Target, an alpha/beta fold hydrolase from Streptomyces: MADTARRLTVTSTGGARLATEIDGPEDGPAVVLVHGWTCNTTFWRPVTRRLIDAGHLVVVYDQRGHGNTPPTPGSCSVEALADDLCAVLAATLGDGQRAVVGGHSMGAMTVVAAATRSELRQRAAAALLCSTGTDRLTGESTVLPLRPGAWRRRGQRAFLRTRLPYGPLTPLSRRIIHHITLGPGASPGQVEAVARMVNACPRRARAEWGAVLADLDLADRVPRLDLPVAVVQGTADRLTPPVHAHRIHGRLPRPAGLTELPGIGHMTPVEAADTVAETLTALAKEHL

Starting design, a 63-residue minibinder: GISPVVVAVISILVDLAEEFKKGDGSEEDRQDLIRFIRMTQRAFKKYDKKAVRELEKLLKRLQ

Backbone model:
Amino acid sequence: MADTARRLTVTSTGGARLATEIDGPEDGPAVVLVHGWTCNTTFWRPVTRRLIDAGHLVVVYDQRGHGNTPPTPGSCSVEALADDLCAVLAATLGDGQRAVVGGHSMGAMTVVAAATRSELRQRAAAALLCSTGTDRLTGESTVLPLRPGAWRRRGQRAFLRTRLPYGPLTPLSRRIIHHITLGPGASPGQVEAVARMVNACPRRARAEWGAVLADLDLADRVPRLDLPVAVVQGTADRLTPPVHAHRIHGRLPRPAGLTELPGIGHMTPVEAADTVAETLTALAKEHL
Amino acid sequence: GISPVVVAVISILVDLAEEFKKGDGSEEDRQDLIRFIRMTQRAFKKYDKKAVRELEKLLKRLQ
Repeated sequence: MADTARRLTVTSTGGARLATEIDGPEDGPAVVLVHGWTCNTTFWRPVTRRLIDAGHLVVVYDQRGHGNTPPTPGSCSVEALADDLCAVLAATLGDGQRAVVGGHSMGAMTVVAAATRSELRQRAAAALLCSTGTDRLTGESTVLPLRPGAWRRRGQRAFLRTRLPYGPLTPLSRRIIHHITLGPGASPGQVEAVARMVNACPRRARAEWGAVLADLDLADRVPRLDLPVAVVQGTADRLTPPVHAHRIHGRLPRPAGLTELPGIGHMTPVEAADTVAETLTALAKEHL
Repeated sequence: GISPVVVAVISILVDLAEEFKKGDGSEEDRQDLIRFIRMTQRAFKKYDKKAVRELEKLLKRLQ
């Protein structure tokens, strides 16, 4: 955790209290980053390190029930995701200030969910969507080694919704997390970092958000995201396979590029931090 | 006992097997489920002998 980071609490709907961090040069082009399911702000560390070194002001926050943001029981919904992003934008950007907004997985779904919100339209000059999907998540996921169909959907739905604790990390649980989240070339350090973060997510929050993901349908909001949007996708992503990136890219009103990363899994900001940071910086240079 | 991640995996397999017994699955679905259970046994073999035995019981119920 950087000694120069400023920490604040951003209030949102339902009384949510979002743990938020701002770091980097105060006058730098701003980037706001949204983590996904079972993650926290440390997920972005490989990317934020690069962005700060490149002169960016960077904002990260913990989603409800993740990291240092307490749960708000009964509030998990796509509208809560959008409310929270808008609250963070309003609290962290000055009058007339705009940012590039990047999201990963559920964090990218957050950007899509907010497509028609006035705060997003006023504040986001461009967006990056990493490793995500807007609908049919249980149908398209390839986590379970079953043929496509109702049985695979049922199993993948159960996976998302389970309230069972993951328990302490073991060599087996690390292999399972590696299979689900990371590409075959991920380093042991990357596996360990992701496994610790995923394991630290409180199981009730994980299950409540997993239920939102199991029923997610934001496809009709993609054409409403009327700003430049880049998409980054790993080819080995089992949670949100490349078909999602192609669907999203084809429906964006202002596509700013689709980058497919051979052999990279679901955790693109960890596995391909250089590419993610370079994409964010390029969007900022073009649109801020 | 069995680790909680292993319990979560076995719970998914049990749920799928129960759905099959309701009679809405094909012979092809049964073979897919058997292959998934056997793959899971191989992955667990060096880590959790109790989990392998529980999965063997599930295989016997599917025949």

The site is a largely nonpolar stretch of target helices and loops. At one end, Leu144, Pro145 and Leu146 lie near Trp151 and the positively charged Arg147 and Arg154. The surface continues over Phe159 and the Leu164–Pro168 loop to a helix bearing Leu172 and Ile176. The binder meets it with its first two helices.

All structures and binding changes here are computed, not measured in the lab. Each step makes substitutions in the binder that is best so far, called the parent.

Step 1. How does the V5G/D24E/Y47R variant bind compared with the parent?

Prediction: More weakly, and it cannot be placed reliably on the target. In the parent, Val5 rests against target Ser173 and Ile176, Tyr47 lies over target Pro171, Leu172 and Arg175, and Asp24 has no steady partner. Glycine removes a nonpolar side chain and arginine brings positive charge toward Arg175, so either could be costly. The starting design remains the parent.

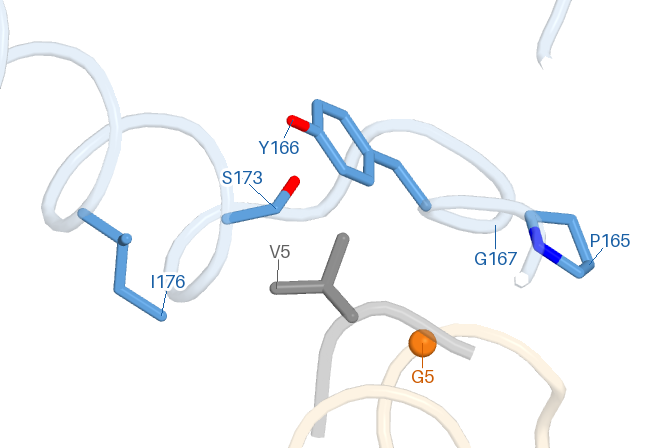
V5G near target Tyr166, Ser173 and Ile176, with the old side chain gray, the new one orange and target residues blue. Dashes in these pictures mark polar contacts in a single prediction; the text goes by what most predictions agree on, which may be fewer bonds.

Step 2. Is V5I/E28D a stronger binder, a weaker binder or no change?

Prediction: A stronger binder, and it becomes the parent. Ile5 keeps valine's contacts, reaches target Tyr166 and Ile177, and forms a backbone-to-backbone hydrogen bond with Tyr166. Binder Val6 also gains contact with target Leu172, and binder Phe44 with Ile176. The shorter Asp28 gives up glutamate's salt bridge and hydrogen bond to target Arg147, so fuller packing around position 5 is the likelier source of the gain.

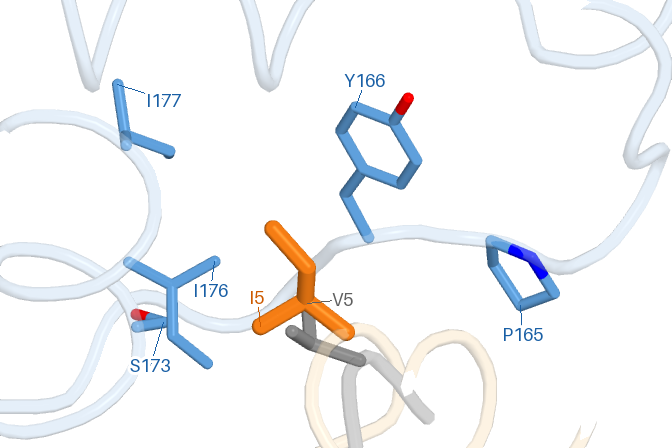
V5I among target Tyr166, Ser173, Ile176 and Ile177.

Step 3. Is I5W/L33F an improvement or a regression?

Prediction: A large regression, with no dependable bound structure, so the parent stays. Tryptophan may be too bulky for the space Ile5 fills between target Tyr166 and Ile176. Leu33 only grazes target Leu146, but a ring there could disturb the binder's own packing.

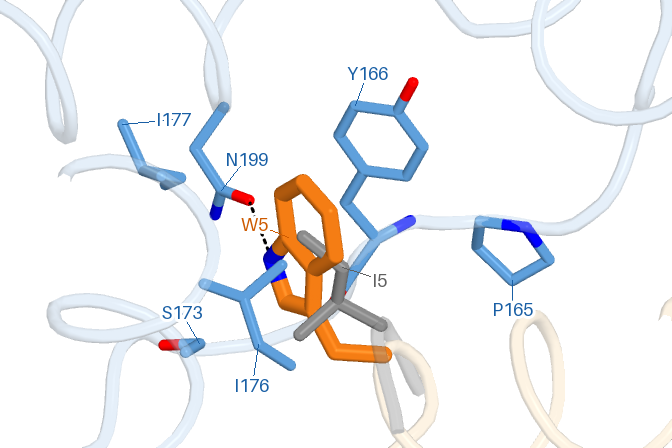
I5W beside target Tyr166, Ser173, Ile176 and Ile177.

Step 4. Could A43L/K60R weaken the interaction?

Prediction: Yes, it likely does, and the pair is dropped. Leu43 presses against target Leu172 and Arg175, which alanine hardly reaches, while position 60, on the third helix, has no steady contact either way. Elsewhere, binder Ile12, Leu16 and Phe44 lose their respective contacts with target Gly155, Trp151 and Ile176. The added bulk may shift the binder, trading a local gain for a poorer overall fit.

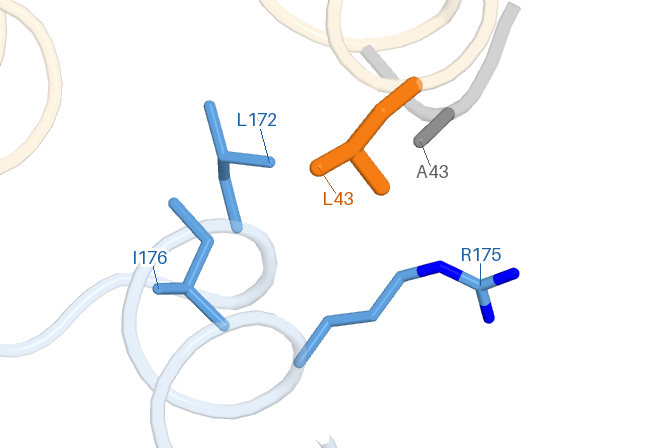
A43L next to target Leu172, Arg175 and Ile176.

Step 5. Does D29W/L33Y reduce binding?

Prediction: Yes, sharply, and the binder's position becomes uncertain. The parent's Asp29 forms a salt bridge with target Arg147 and a hydrogen bond with target Trp151. Tryptophan has no carboxylate to do either job, and tyrosine again puts a ring at position 33. Neither is kept.

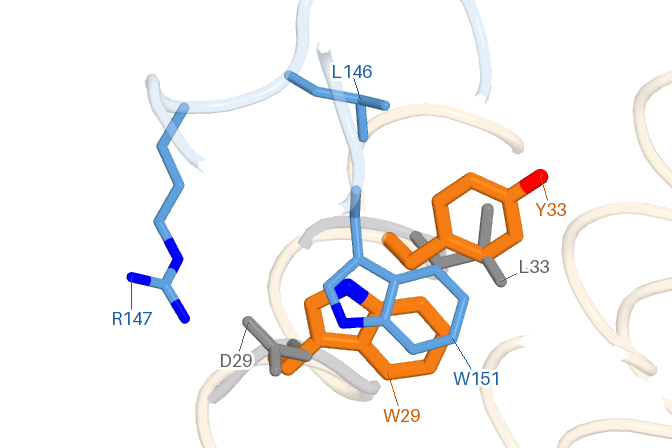
D29W/L33Y laid onto the parent's pose, near target Leu146, Arg147 and Trp151.

Step 6. How does L16W/E19Y bind relative to the parent?

Prediction: Far more weakly, with no trustworthy arrangement on the target. In the parent, which is retained, Leu16 nestles against target Trp151, Arg154 and Gly155, and Glu19 also touches Trp151. Glycine lets a neighbouring helix come close, so large rings may not fit here. Tyrosine also removes a negative charge near Arg154.

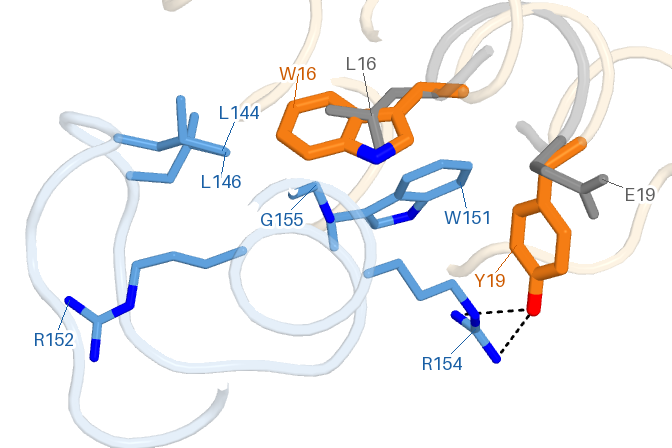
L16W/E19Y around target Trp151, Arg154 and Gly155.

Step 7. Does V7N/D29S count as stronger, weaker or unchanged?

Prediction: Much weaker, too uncertain to place, and not carried forward. Val7 only brushes target Leu164, though asparagine there could destabilize the helix. Serine, like tryptophan earlier, removes the charge that pairs Asp29 with target Arg147. Losses with both small and large replacements suggest that the carboxylate matters, although neither was tested alone.

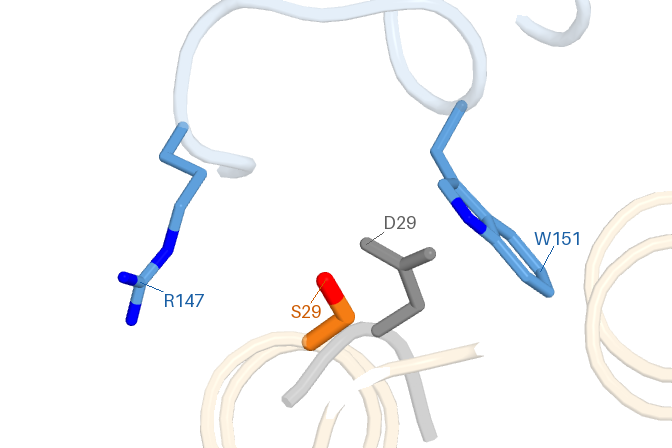
D29S facing target Arg147 and Trp151.

Step 8. Does L16Y/M39E/F44Y improve on the parent or fall behind it?

Prediction: It falls far behind and is set aside, with no reliable complex. All three positions make nonpolar contacts in the parent: Leu16 around target Trp151, Met39 with target Pro145, and Phe44 with target Leu172 and Ile176. Burying a charge or a hydroxyl at such spots is probably costly, and position 16 may again be crowded.

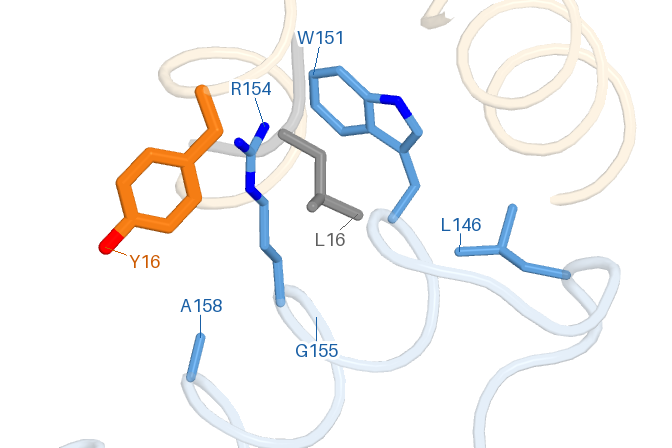
L16Y laid onto the parent's pose, near target Trp151, Arg154, Gly155 and Ala158.

Step 9. Could V7M/L33Y loosen the binder's hold?

Prediction: Yes, greatly, leaving its placement unresolved, so the parent stands. Val7 and Leu33 only skim target Leu164 and Leu146, so the contacts do not explain the loss. Every variant with a ring at position 33 has fared badly, which may point to a role for leucine in the binder's fold.

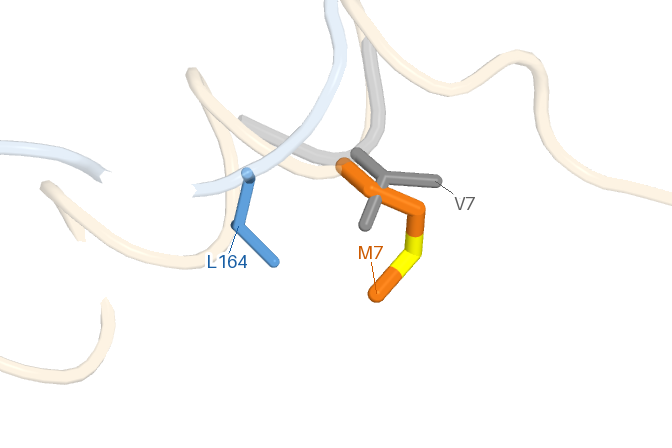
V7M beside target Leu164.

Step 10. Does M39A/Y47W lower binding?

Prediction: Yes, by a wide margin, and no convincing complex emerges. Alanine is probably too short to reach target Pro145 as Met39 does. Tryptophan stays aromatic but may not fit tyrosine's place over target Pro171, Leu172 and Arg175. Both are discarded.

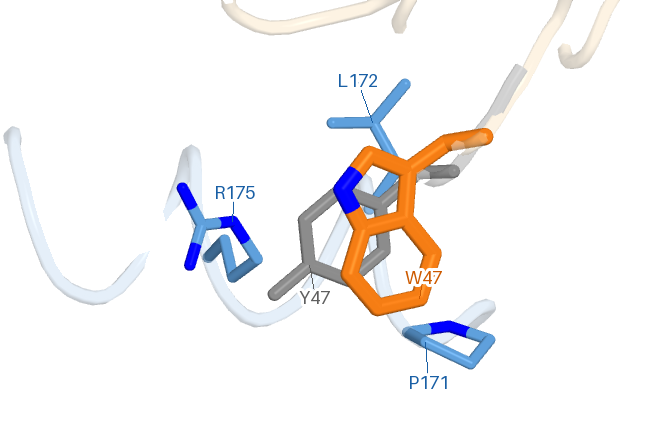
Y47W near target Pro171, Leu172 and Arg175.

Step 11. How does P4Q/R35I compare with the parent in binding?

Prediction: It binds far more weakly, with no well-defined position, and is not adopted. The parent's Pro4 sits against the target loop from Pro165 to Pro168, while Arg35 hydrogen-bonds to the backbone of target Pro145. Flexible, polar glutamine may match that loop poorly, and isoleucine's side chain cannot donate a hydrogen bond.

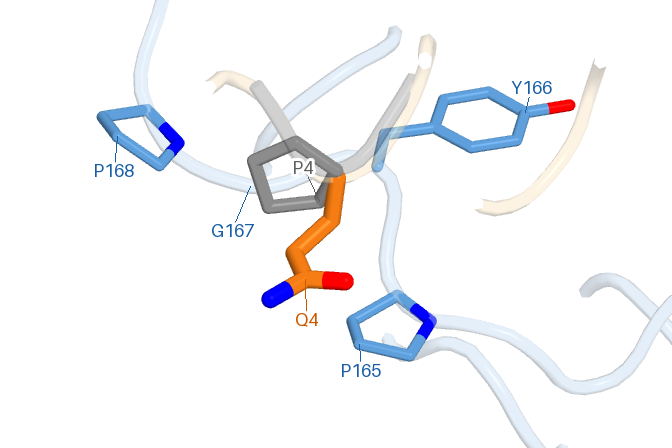
P4Q against target Pro165, Tyr166, Gly167 and Pro168.

Step 12. Which is A8V/D24S: a stronger binder, a weaker one or no change?

Prediction: A much stronger binder, and the new parent. Ala8 touches only target Leu164, whereas Val8 also reaches Thr162 and Tyr166, plausibly filling spare room. Ser24 lightly brushes target Trp151, where aspartate had no steady contact. Binder Asp15 and Glu19 also gain salt bridges with target Arg154, suggesting that the first helix sits better overall. The credit cannot be divided between the substitutions.

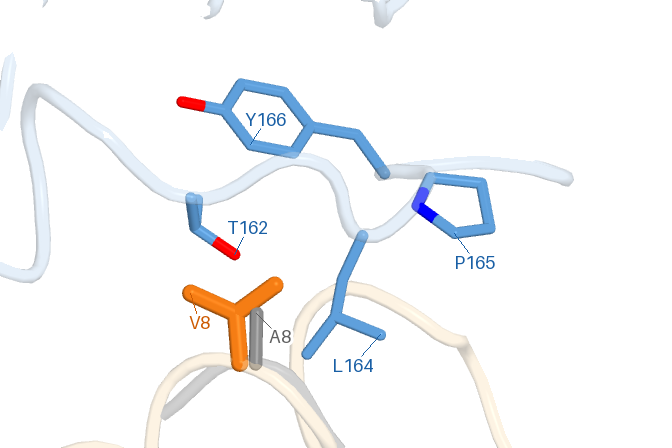
A8V among target Thr162, Leu164, Pro165 and Tyr166.

Step 13. Is V6I/D15M/G23E a gain or a setback for binding?

Prediction: A gain, and all three carry forward. Ile6 keeps valine's contact with target Leu172. Met15 surrenders aspartate's salt bridge to target Arg154 and makes only glancing contacts, but Glu23 forms a new bridge to that arginine where glycine had no partner. Some packing is lost, including binder Ile5 with target Ile177 and binder Val8 with Tyr166. The relocated charge may help, as may the greater helix preference of methionine and glutamate.

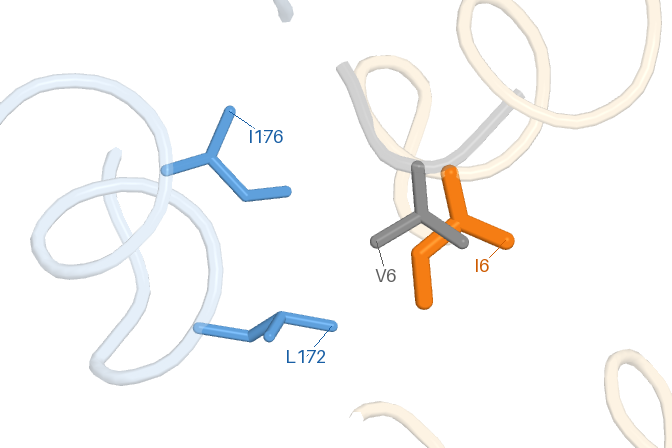
V6I next to target Leu172 and Ile176.

Step 14. Might D32E/F36E weaken the interaction?

Prediction: Yes, severely, with no credible bound structure, so the parent is kept. Phe36 covers target Leu144, Pro145 and Leu146, a nonpolar patch ill suited to glutamate. Asp32 holds target Arg147 through both a salt bridge and a hydrogen bond to its backbone, a geometry that a longer side chain could upset.

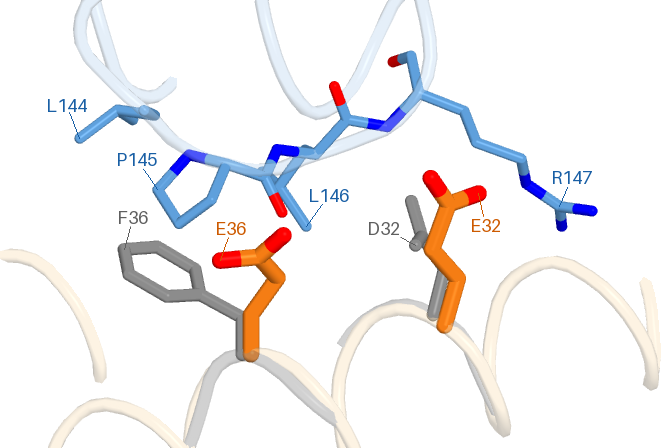
D32E/F36E laid onto the parent's pose, near target Leu144, Pro145, Leu146 and Arg147.

Step 15. Does I2A/F36W reduce binding?

Prediction: Yes, it does, and the parent stays. Position 2 has no steady contact either way, and Trp36 covers the same target residues as phenylalanine. Binder Asp28 gains a salt bridge with target Arg147, but binder Ile5 loses its packing against Tyr166 and binder Leu16 against Trp151. The larger ring may nudge the first helix out of place.

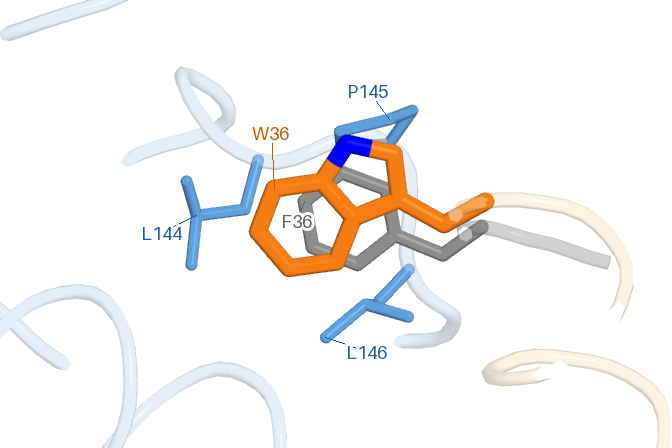
F36W over target Leu144, Pro145 and Leu146.

The best design is the one from step 13, carrying V5I/V6I/A8V/D15M/G23E/D24S/E28D. It has a confidently modelled interface and is predicted to bind far better than the start.

Final design: GISPIIVVVISILVMLAEEFKKESGSEDDRQDLIRFIRMTQRAFKKYDKKAVRELEKLLKRLQ

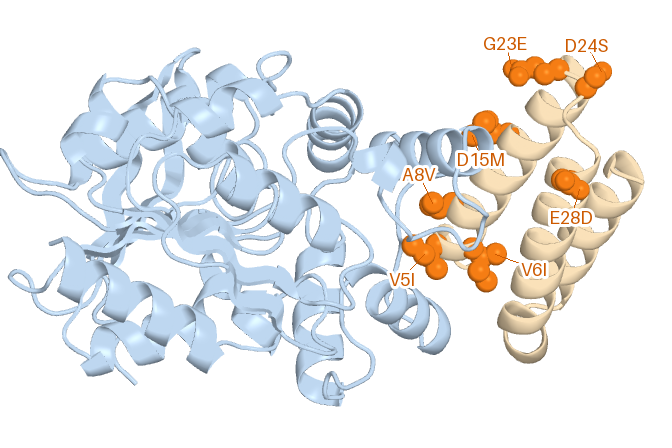
The final complex, with the target pale blue, the binder pale orange and side chains that differ from the start as orange spheres.

The predictions favor a first helix with snug nonpolar side chains: Pro4, Ile5 and Val8 along the target's Leu164–Pro168 loop, Ile6 at Leu172, Ile12 at Phe159, and Leu16 and Phe20 at Trp151. On the second helix, they favor keeping Phe36 and Met39 around target Pro145, and Phe44 and Tyr47 at Leu172. Polar partners complete the fit: binder Glu19 and Glu23 for target Arg154, Asp29 for Trp151, Asp28 and Asp32 for Arg147, and Arg35 for the backbone of Pro145.

Because substitutions always came in groups, advice on any single position is an inference. Modest growth at positions 5, 6 and 8 accompanies the predicted gains. The predictions disfavor large rings at 5, 16 and 33, extra bulk at 36 and 43, charges on the nonpolar patches, and loss of the acid at 29.